# Review of an antibody Fv against a Thermotogae thioredoxin domain-containing protein

The starting design was an antibody Fv set against a thioredoxin domain-containing protein from Thermotogae, with both chains touching the target. All structures and binding outcomes here were computed predictions, untested by experiment.

Target: MKEITLRELREVTGLVLVDFFSPGCGVCTAIETKLVAVEKDFPSWKFFKINTVENPAVASEYSVFTVPTIVVQTDGREQKRWSRYFSLEDVIEFLHEIDETEG

Starting design: VH: QVQLVQSGAEVKKPGASVKVSCKASGYTFTEYHMHWVRQAPGQGLEWMGYIYPYDGSTKYNEKFKGKATMTSDTSASTAYMELSSLRSDDTAVYYCARSSRRTGSSFAYWGQGTTVTVSS VL: DIVMTQSPSTLSASVGDRVTITCKASQSIDIGLAWYQQKPGKAPKLLISDASRLQSGVPSRFSGSGSGTEFTLTISSLQPDDFATYFCQQTFLIPFTFGQGTKLEIK

Predicted complex (target, then binder):
Amino acid sequence: MKEITLRELREVTGLVLVDFFSPGCGVCTAIETKLVAVEKDFPSWKFFKINTVENPAVASEYSVFTVPTIVVQTDGREQKRWSRYFSLEDVIEFLHEIDETEG
Amino acid sequence: QVQLVQSGAEVKKPGASVKVSCKASGYTFTEYHMHWVRQAPGQGLEWMGYIYPYDGSTKYNEKFKGKATMTSDTSASTAYMELSSLRSDDTAVYYCARSSRRTGSSFAYWGQGTTVTVSS
Amino acid sequence: DIVMTQSPSTLSASVGDRVTITCKASQSIDIGLAWYQQKPGKAPKLLISDASRLQSGVPSRFSGSGSGTEFTLTISSLQPDDFATYFCQQTFLIPFTFGQGTKLEIK
Repeated sequence: MKEITLRELREVTGLVLVDFFSPGCGVCTAIETKLVAVEKDFPSWKFFKINTVENPAVASEYSVFTVPTIVVQTDGREQKRWSRYFSLEDVIEFLHEIDETEG
Repeated sequence: QVQLVQSGAEVKKPGASVKVSCKASGYTFTEYHMHWVRQAPGQGLEWMGYIYPYDGSTKYNEKFKGKATMTSDTSASTAYMELSSLRSDDTAVYYCARSSRRTGSSFAYWGQGTTVTVSS
Repeated sequence: DIVMTQSPSTLSASVGDRVTITCKASQSIDIGLAWYQQKPGKAPKLLISDASRLQSGVPSRFSGSGSGTEFTLTISSLQPDDFATYFCQQTFLIPFTFGQGTKLEIK
């Protein structure tokens, strides 16, 4: 998964999944490993990760207060987020729902 | 069938303004962004920005902030782009364009273009 | 801004030839690349999105490949209708930027 900055995230468009993580977070590492495997099934999607330690404004600008946090956005607009305790299957199902509404 | 029909050619003097229209048909106007792209004579393409007619929100290329103002009229399925304080280097063909899907910026549908000529 | 560099600027070819046009990005754009064909006095026509996704109604002789910073458009057997100018566009980050174009001319 490509690591980007918060500044870059404000400029990306299209179908985006963002994984917010911290170094040394074991749950974050497990989520990332699964997302890397999932990414190939969604070739129209951009999967990114953001290091919250290196991007201290994520709390104030994106309301990211805990890790792991996954945000799905389309053309810069947040559609849904999951924080701390969630099923990756729910995330995958939501990606399919958005794909079904793309023309 | 998706169609984007633009207003006709304009000739303007420096300092004037112009408002180009783009009437959309064949799809739900509020569900897709409307982009504006310019092409100066003999030049490549420049993305200017977009409007999202659902809520009227806009995003501009920094180069055109203060120059271009993008609006829409959802009851008329029409997007507008106004250029202010025209200069000779604003002479170009201006296109409206829509993406192939609801998201993304690969432009599958284009208006026929509106030529704006600014001459002293 | 991401700079898109096309090569060659002009390409002369004959009907039936296989042609390749390249596009380089100044930074990684993943697969966020589109290809357009433009004929004089007309709007651009989308050929390829997401580096390799053929647009509906575009002939299968057109194909795209690449990811990251290097991308190619290939026409497997050139037809008379294919003489035009071709542009790449990055769709990864605003402002979206285009290559300067490749003019494909009849030999």

Binder residues carry H: or L: for the heavy or light chain, and target residues have no prefix. Numbering is sequential along each chain.

In CDR-H3, H:T103 lay among G14, L15, T74, D75 and E102, while its neighbours hydrogen-bonded to S44, D75, T101 and E102. H:H33, H:Y52 and H:S57 gathered around R77 on a target strand. CDR-L3 covered E11, V12 and T13, where a helix gives way to a loop, and reached K46 and F48 through L:F92.

1. On this prediction, H:G104A/L:S28G made binding far weaker. The backbone of H:G104 had hydrogen-bonded to D75, whereas L:S28 in CDR-L1 only grazed K2. The mutant could not be placed reliably. An added methyl group may have crowded CDR-H3 against the target, though the two mutations were not separated.

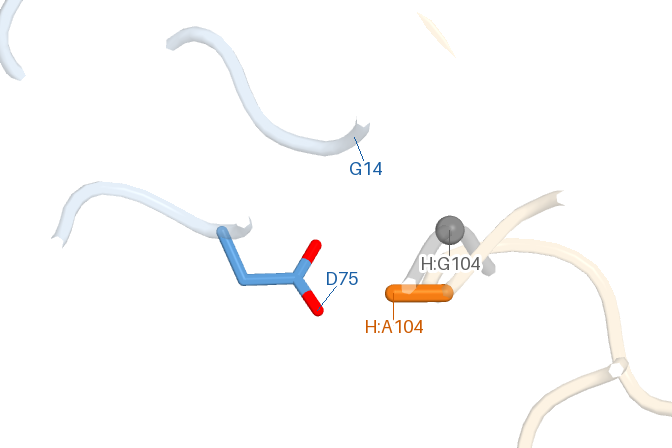
H:G104A is laid onto the earlier pose near G14 and D75, with the old side chain gray, the new one orange and target residues blue. Throughout, dashed lines are the polar contacts of just the one model drawn; the text goes by what most predictions agree on, which may be fewer bonds.

2. Compared with the starting design, L:L93V was expected to bind more weakly. The CDR-L3 leucine had rested against E11 and V12, and with valine no dependable binding geometry emerged. Valine is shorter and branches nearer the backbone, so it probably could not cover the same surface.

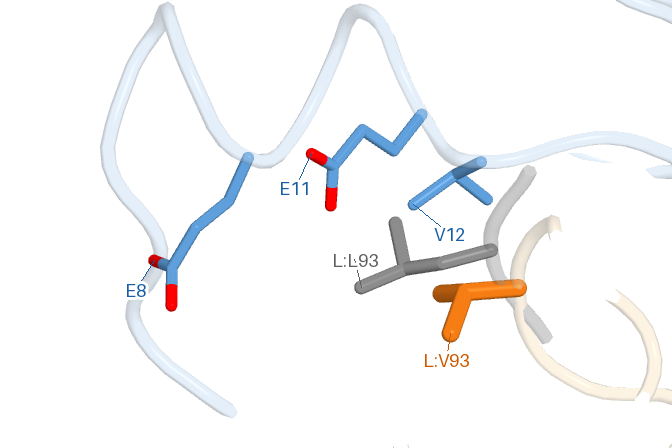
L:L93V is shown with E8, E11 and V12.

3. For L:I94N, the computed verdict was no real change. Asparagine kept this CDR-L3 position's backbone hydrogen bond with E11 and added a side-chain bond to the E11 backbone, but gave up the packing against T13. Elsewhere, H:K59 formed a salt bridge with E11 and L:L93 reached E8. Gains and losses apparently cancelled, and the mutation was not kept.

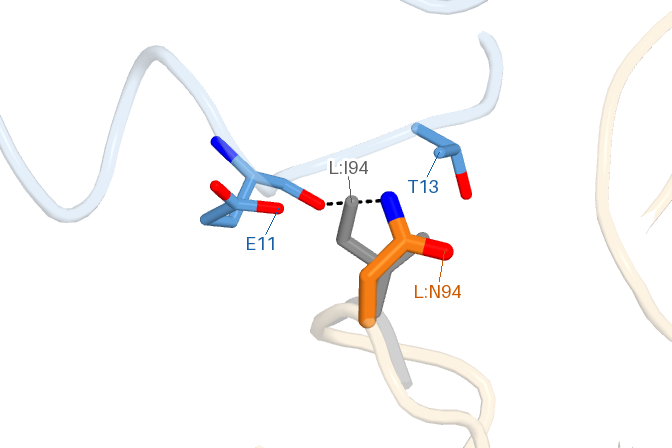
L:I94N is shown beside E11 and T13.

4. Adopting H:G104Y would, by prediction, have left the starting design much the better binder. No credible complex replaced the one in which glycine bonded to D75. As with alanine, the likely difficulty was a lack of room, or a loop shape that needed glycine's flexibility.

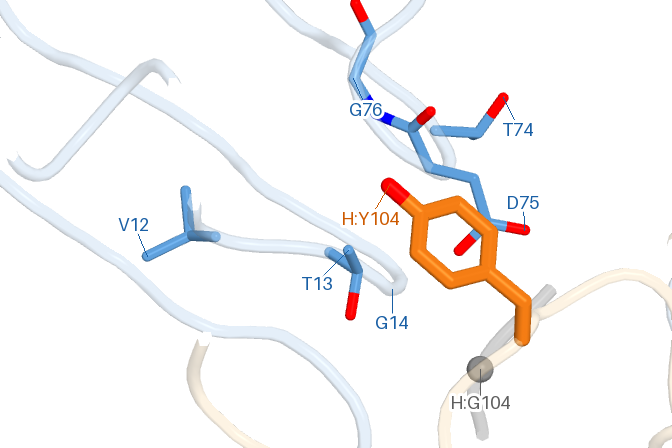
H:G104Y is overlaid on the earlier pose among V12, T13, G14, T74, D75 and G76.

5. With H:Y52W/H:S57E, the modelled complex stayed about as strong as before. In CDR-H2, tryptophan leaned on R77 as tyrosine had, and glutamate turned serine's hydrogen bond to R77 into a salt bridge. Both suit arginine, but the cost of stripping water from a new charge may have offset any gain. Neither was carried forward.

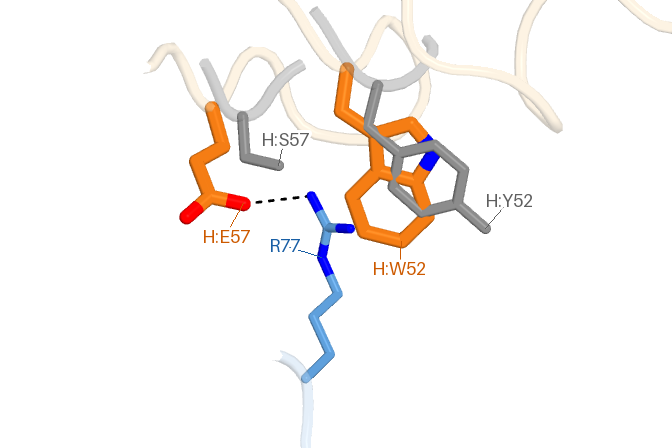
H:Y52W/H:S57E is shown around R77.

6. In the presence of H:Y50A/H:R101S, predicted binding appeared greatly diminished. H:R101 had hydrogen-bonded to S44 and lain against E102, while H:Y50 in CDR-H2 had no consistent target contact. The mutant's placement was uncertain. Serine's short reach, a loss of internal support from the tyrosine, or both could have been responsible.

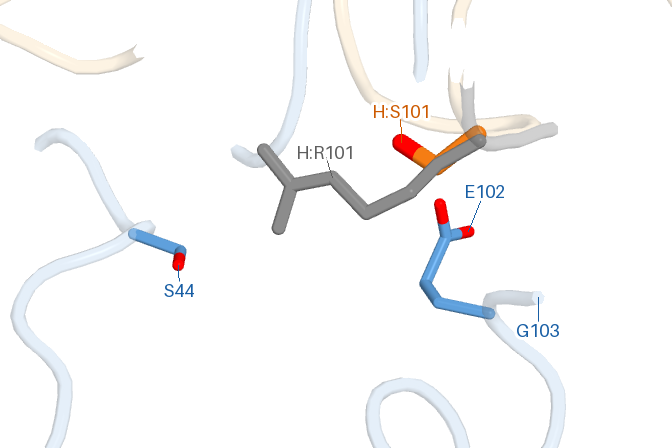
H:R101S is superimposed on the earlier pose near S44, E102 and G103.

7. The calculation indicated that H:T103E would make binding much weaker. Threonine had fitted against G14, L15, T74 and D75, bonding to E102 through both backbone and side chain. Glutamate yielded no trustworthy arrangement, plausibly because it brought a longer, negative side chain into a close space between two target acids.

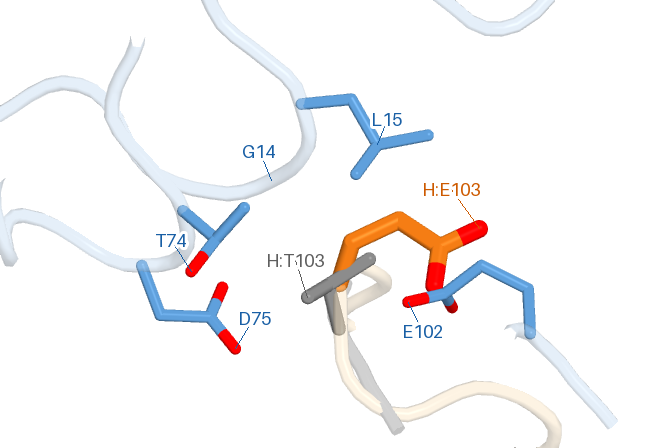
H:T103E is laid onto the earlier pose among G14, L15, T74, D75 and E102.

8. The L:I94L mutant was expected to bind more tightly than the starting design. Leucine kept both the backbone hydrogen bond with E11 and the packing against T13, so the contacts alone did not explain the gain. Its different branching may have eased the fit. This became the best design so far.

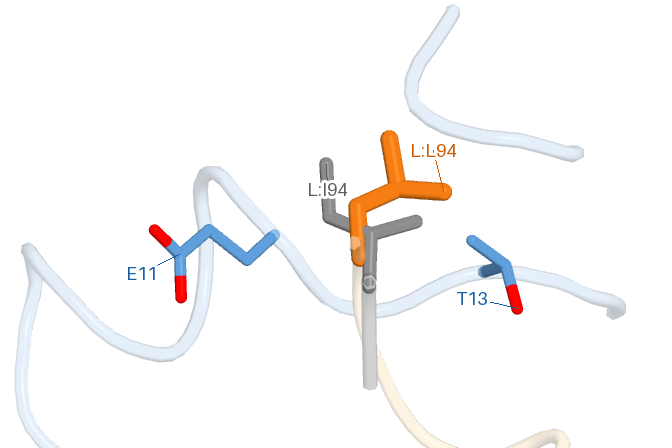
L:I94L is shown with E11 and T13.

9. The predicted verdict on L:R53Y/L:L93V was strongly detrimental. L:R53 in CDR-L2 had hydrogen-bonded to S44, and L:L93 had covered E11 and V12. The mutant had no well-defined position on the target. Valine had already been unfavorable alone, and the tyrosine's share of the loss remained unknown.

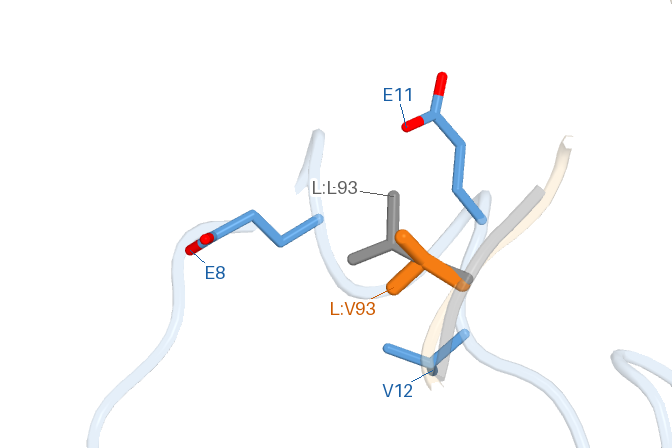
L:L93V is overlaid on the earlier pose beside E8, E11 and V12.

10. Had H:R102A gone ahead, the best design so far would have remained by far the better predicted binder. This CDR-H3 arginine had hydrogen-bonded to the backbone of T101, near the end of a target helix. Alanine cannot make that side-chain bond, which may explain why no reliable complex was found.

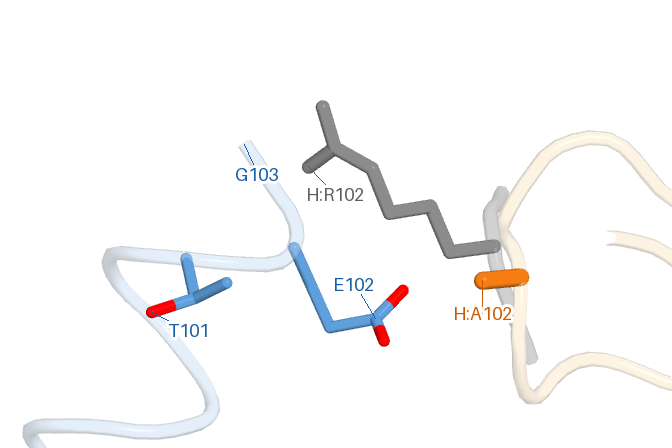
H:R102A is shown near T101, E102 and G103.

11. Owing to H:D55E, the modelled complex weakened sharply. The CDR-H2 aspartate had only brushed R77, yet lengthening it by one carbon left the binding mode unresolved. So slight a contact did not account for the loss, and keeping the negative charge was evidently not enough.

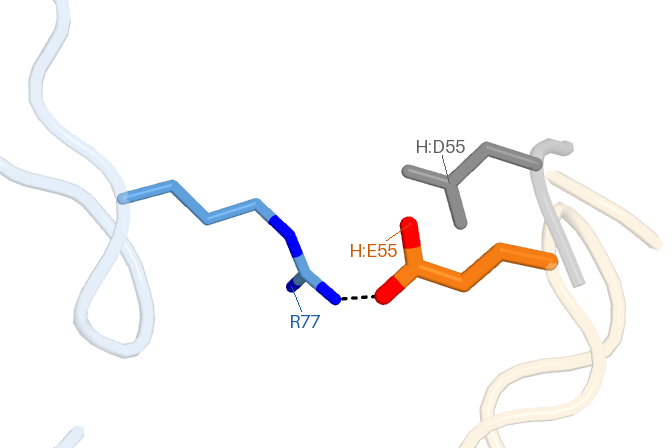
H:D55E is shown beside R77.

12. With H:R101H present, computed binding appeared much reduced. In the best design so far, the arginine touched S44, E102 and G103 only lightly. Histidine gained a hydrogen bond to the E102 backbone, but the binder shifted and H:G104 lost its bond to D75. The new contact seemed to come at the expense of the loop's overall seating.

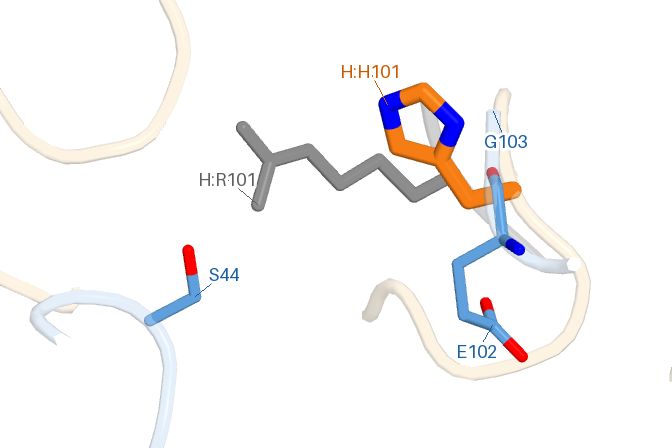
H:R101H is shown with S44, E102 and G103.

13. As modelled, H:D55S made binding far weaker. Aspartate's marginal contact with R77 again offered little explanation, and the mutant could not be positioned with any certainty. Since both a longer acid and a small neutral residue fared badly, aspartate may have helped to shape CDR-H2.

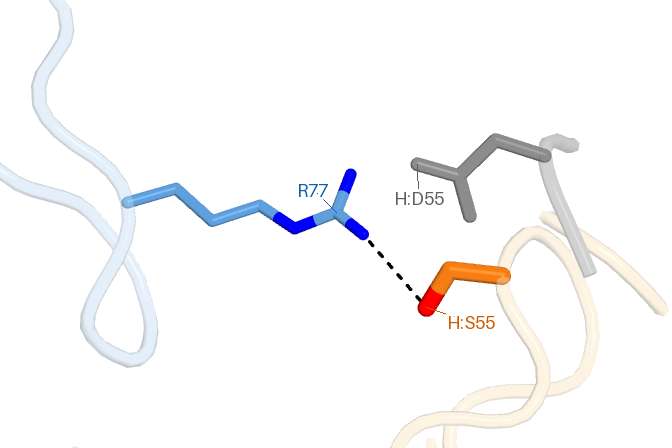
H:D55S is shown next to R77.

14. One would have expected L:G32S/L:L93Y to bind more tightly than the best design so far. Tyrosine retained leucine's contacts with E11 and V12 and extended along the helix to E8, while the new CDR-L1 serine just reached K46. The ring's broader coverage was a plausible cause, although neither mutation was tried alone. Both were carried forward with L:I94L.

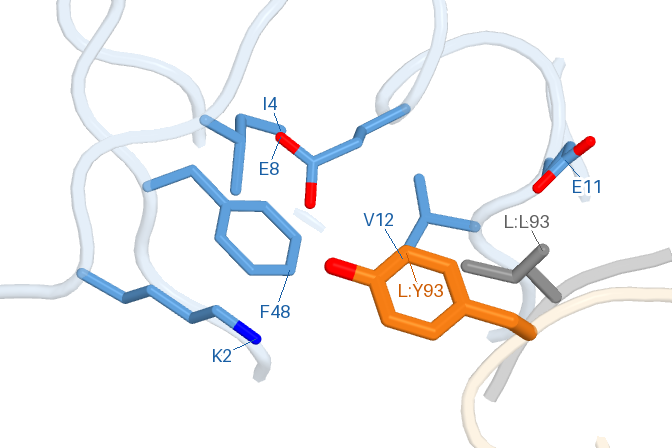
L:L93Y is shown among K2, I4, E8, E11, V12 and F48.

15. H:R102K/L:F92K was judged highly detrimental to predicted binding. H:R102 had bonded to T101 and E102, while L:F92 had laid its ring against K46 and F48 and bonded to T13 and K46 through its backbone. No convincing complex remained. Lysine may have been a poor substitute for arginine's bonding group, or an unwelcome charge beside K46, but the effects could not be separated.

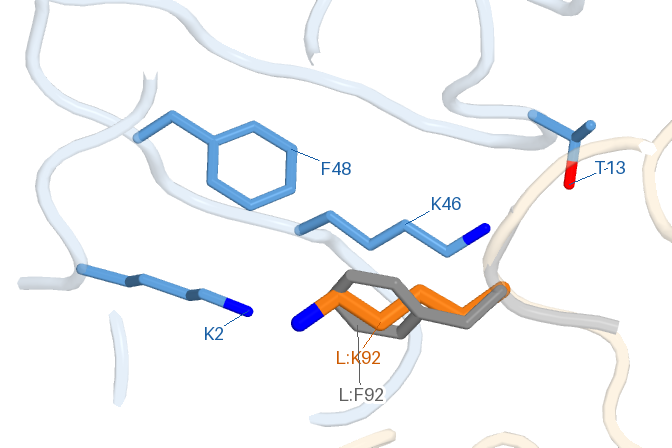
L:F92K is superimposed on the earlier pose near K2, T13, K46 and F48.

16. Once L:F96L was introduced, the best design so far was outperformed as a predicted binder. The CDR-L3 phenylalanine had pressed against T13, whereas leucine hardly met it. Reduced contact did not itself explain the improvement, though a smaller side chain may have let the surrounding loop settle better. The mutation was kept.

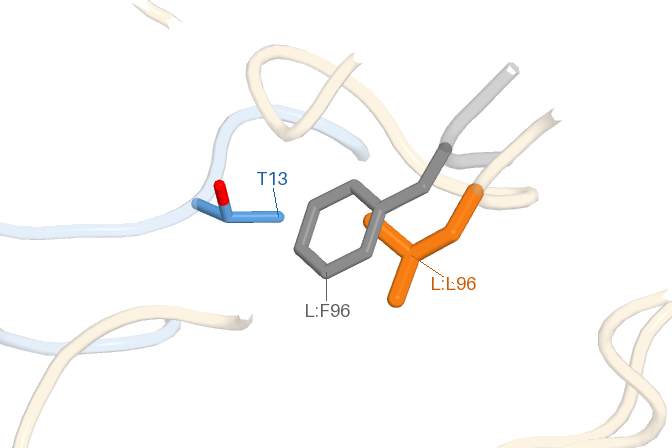
L:F96L is shown beside T13.

17. In the presence of L:Y93F, predicted binding appeared essentially unaffected. Phenylalanine lost the hydrogen bond that tyrosine by then made to E8 but still covered E8, E11 and V12, and H:R101 gained packing against E102. This suggested that the ring mattered more than its hydroxyl. Tyrosine was retained.

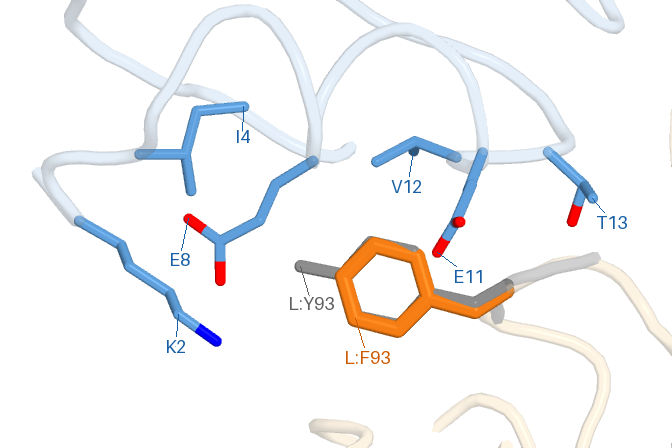
L:Y93F is shown with K2, I4, E8, E11, V12 and T13.

18. With H:H33A/H:R102P, the computed complex weakened greatly. H:H33 in CDR-H1 had lain against D75 and R77 and hydrogen-bonded to the latter, while H:R102 had held the T101 backbone. The mutant found no clear seat on the target. Neither replacement could supply those side-chain bonds, and proline may also have distorted CDR-H3.

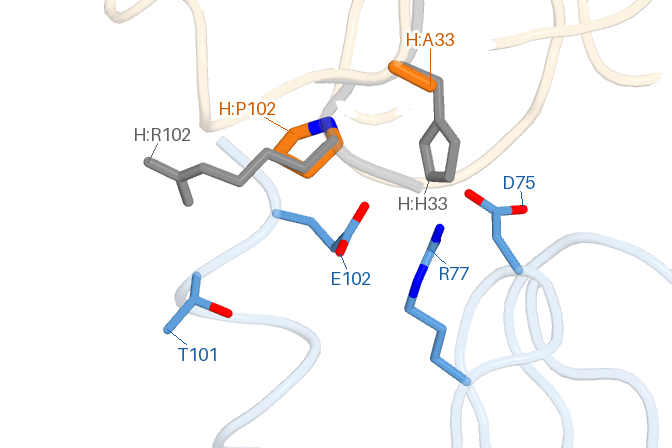
H:H33A/H:R102P is laid onto the earlier pose with D75, R77, T101 and E102.

The best design overall was mutant 16, which carried L:G32S/L:L93Y/L:I94L/L:F96L and an unchanged heavy chain. Its predicted binding was far better than the starting design's, and its interface was modelled with confidence.

Final design: VH: QVQLVQSGAEVKKPGASVKVSCKASGYTFTEYHMHWVRQAPGQGLEWMGYIYPYDGSTKYNEKFKGKATMTSDTSASTAYMELSSLRSDDTAVYYCARSSRRTGSSFAYWGQGTTVTVSS VL: DIVMTQSPSTLSASVGDRVTITCKASQSIDISLAWYQQKPGKAPKLLISDASRLQSGVPSRFSGSGSGTEFTLTISSLQPDDFATYFCQQTFYLPLTFGQGTKLEIK

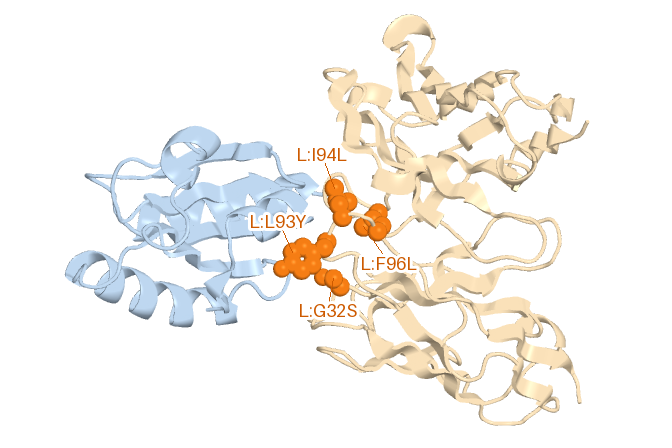
The whole final complex is shown with the target pale blue, the binder pale orange and the side chains that differ from the start as orange spheres.

Against this target, the predictions favored preserving the centre of CDR-H3. That meant a small, neutral hydrogen-bonding residue at H:T103 against G14, L15, T74 and E102, glycine at H:G104 beside D75, and arginine at H:R102 reaching the T101 backbone. H:R101 and H:D55 were also best left alone despite their slight contacts. Around R77, the favored design kept H:H33, an aromatic ring at H:Y52 and a polar partner at H:S57, and a larger ring combined with a salt bridge added nothing.

On the light chain, the predictions favored backbone hydrogen bonds from CDR-L3 to E11 and T13, supported by well-fitted, largely nonpolar side chains. These were phenylalanine at L:F92 against V12, K46 and F48, an aromatic ring at L:Y93 across E8, E11 and V12 (assessed only alongside L:S32), and leucines at L:L94 and L:L96. They disfavored shortening L:93 to valine, adding bulk at H:104, removing the arginine at H:102 and placing an acid at H:103 between D75 and E102.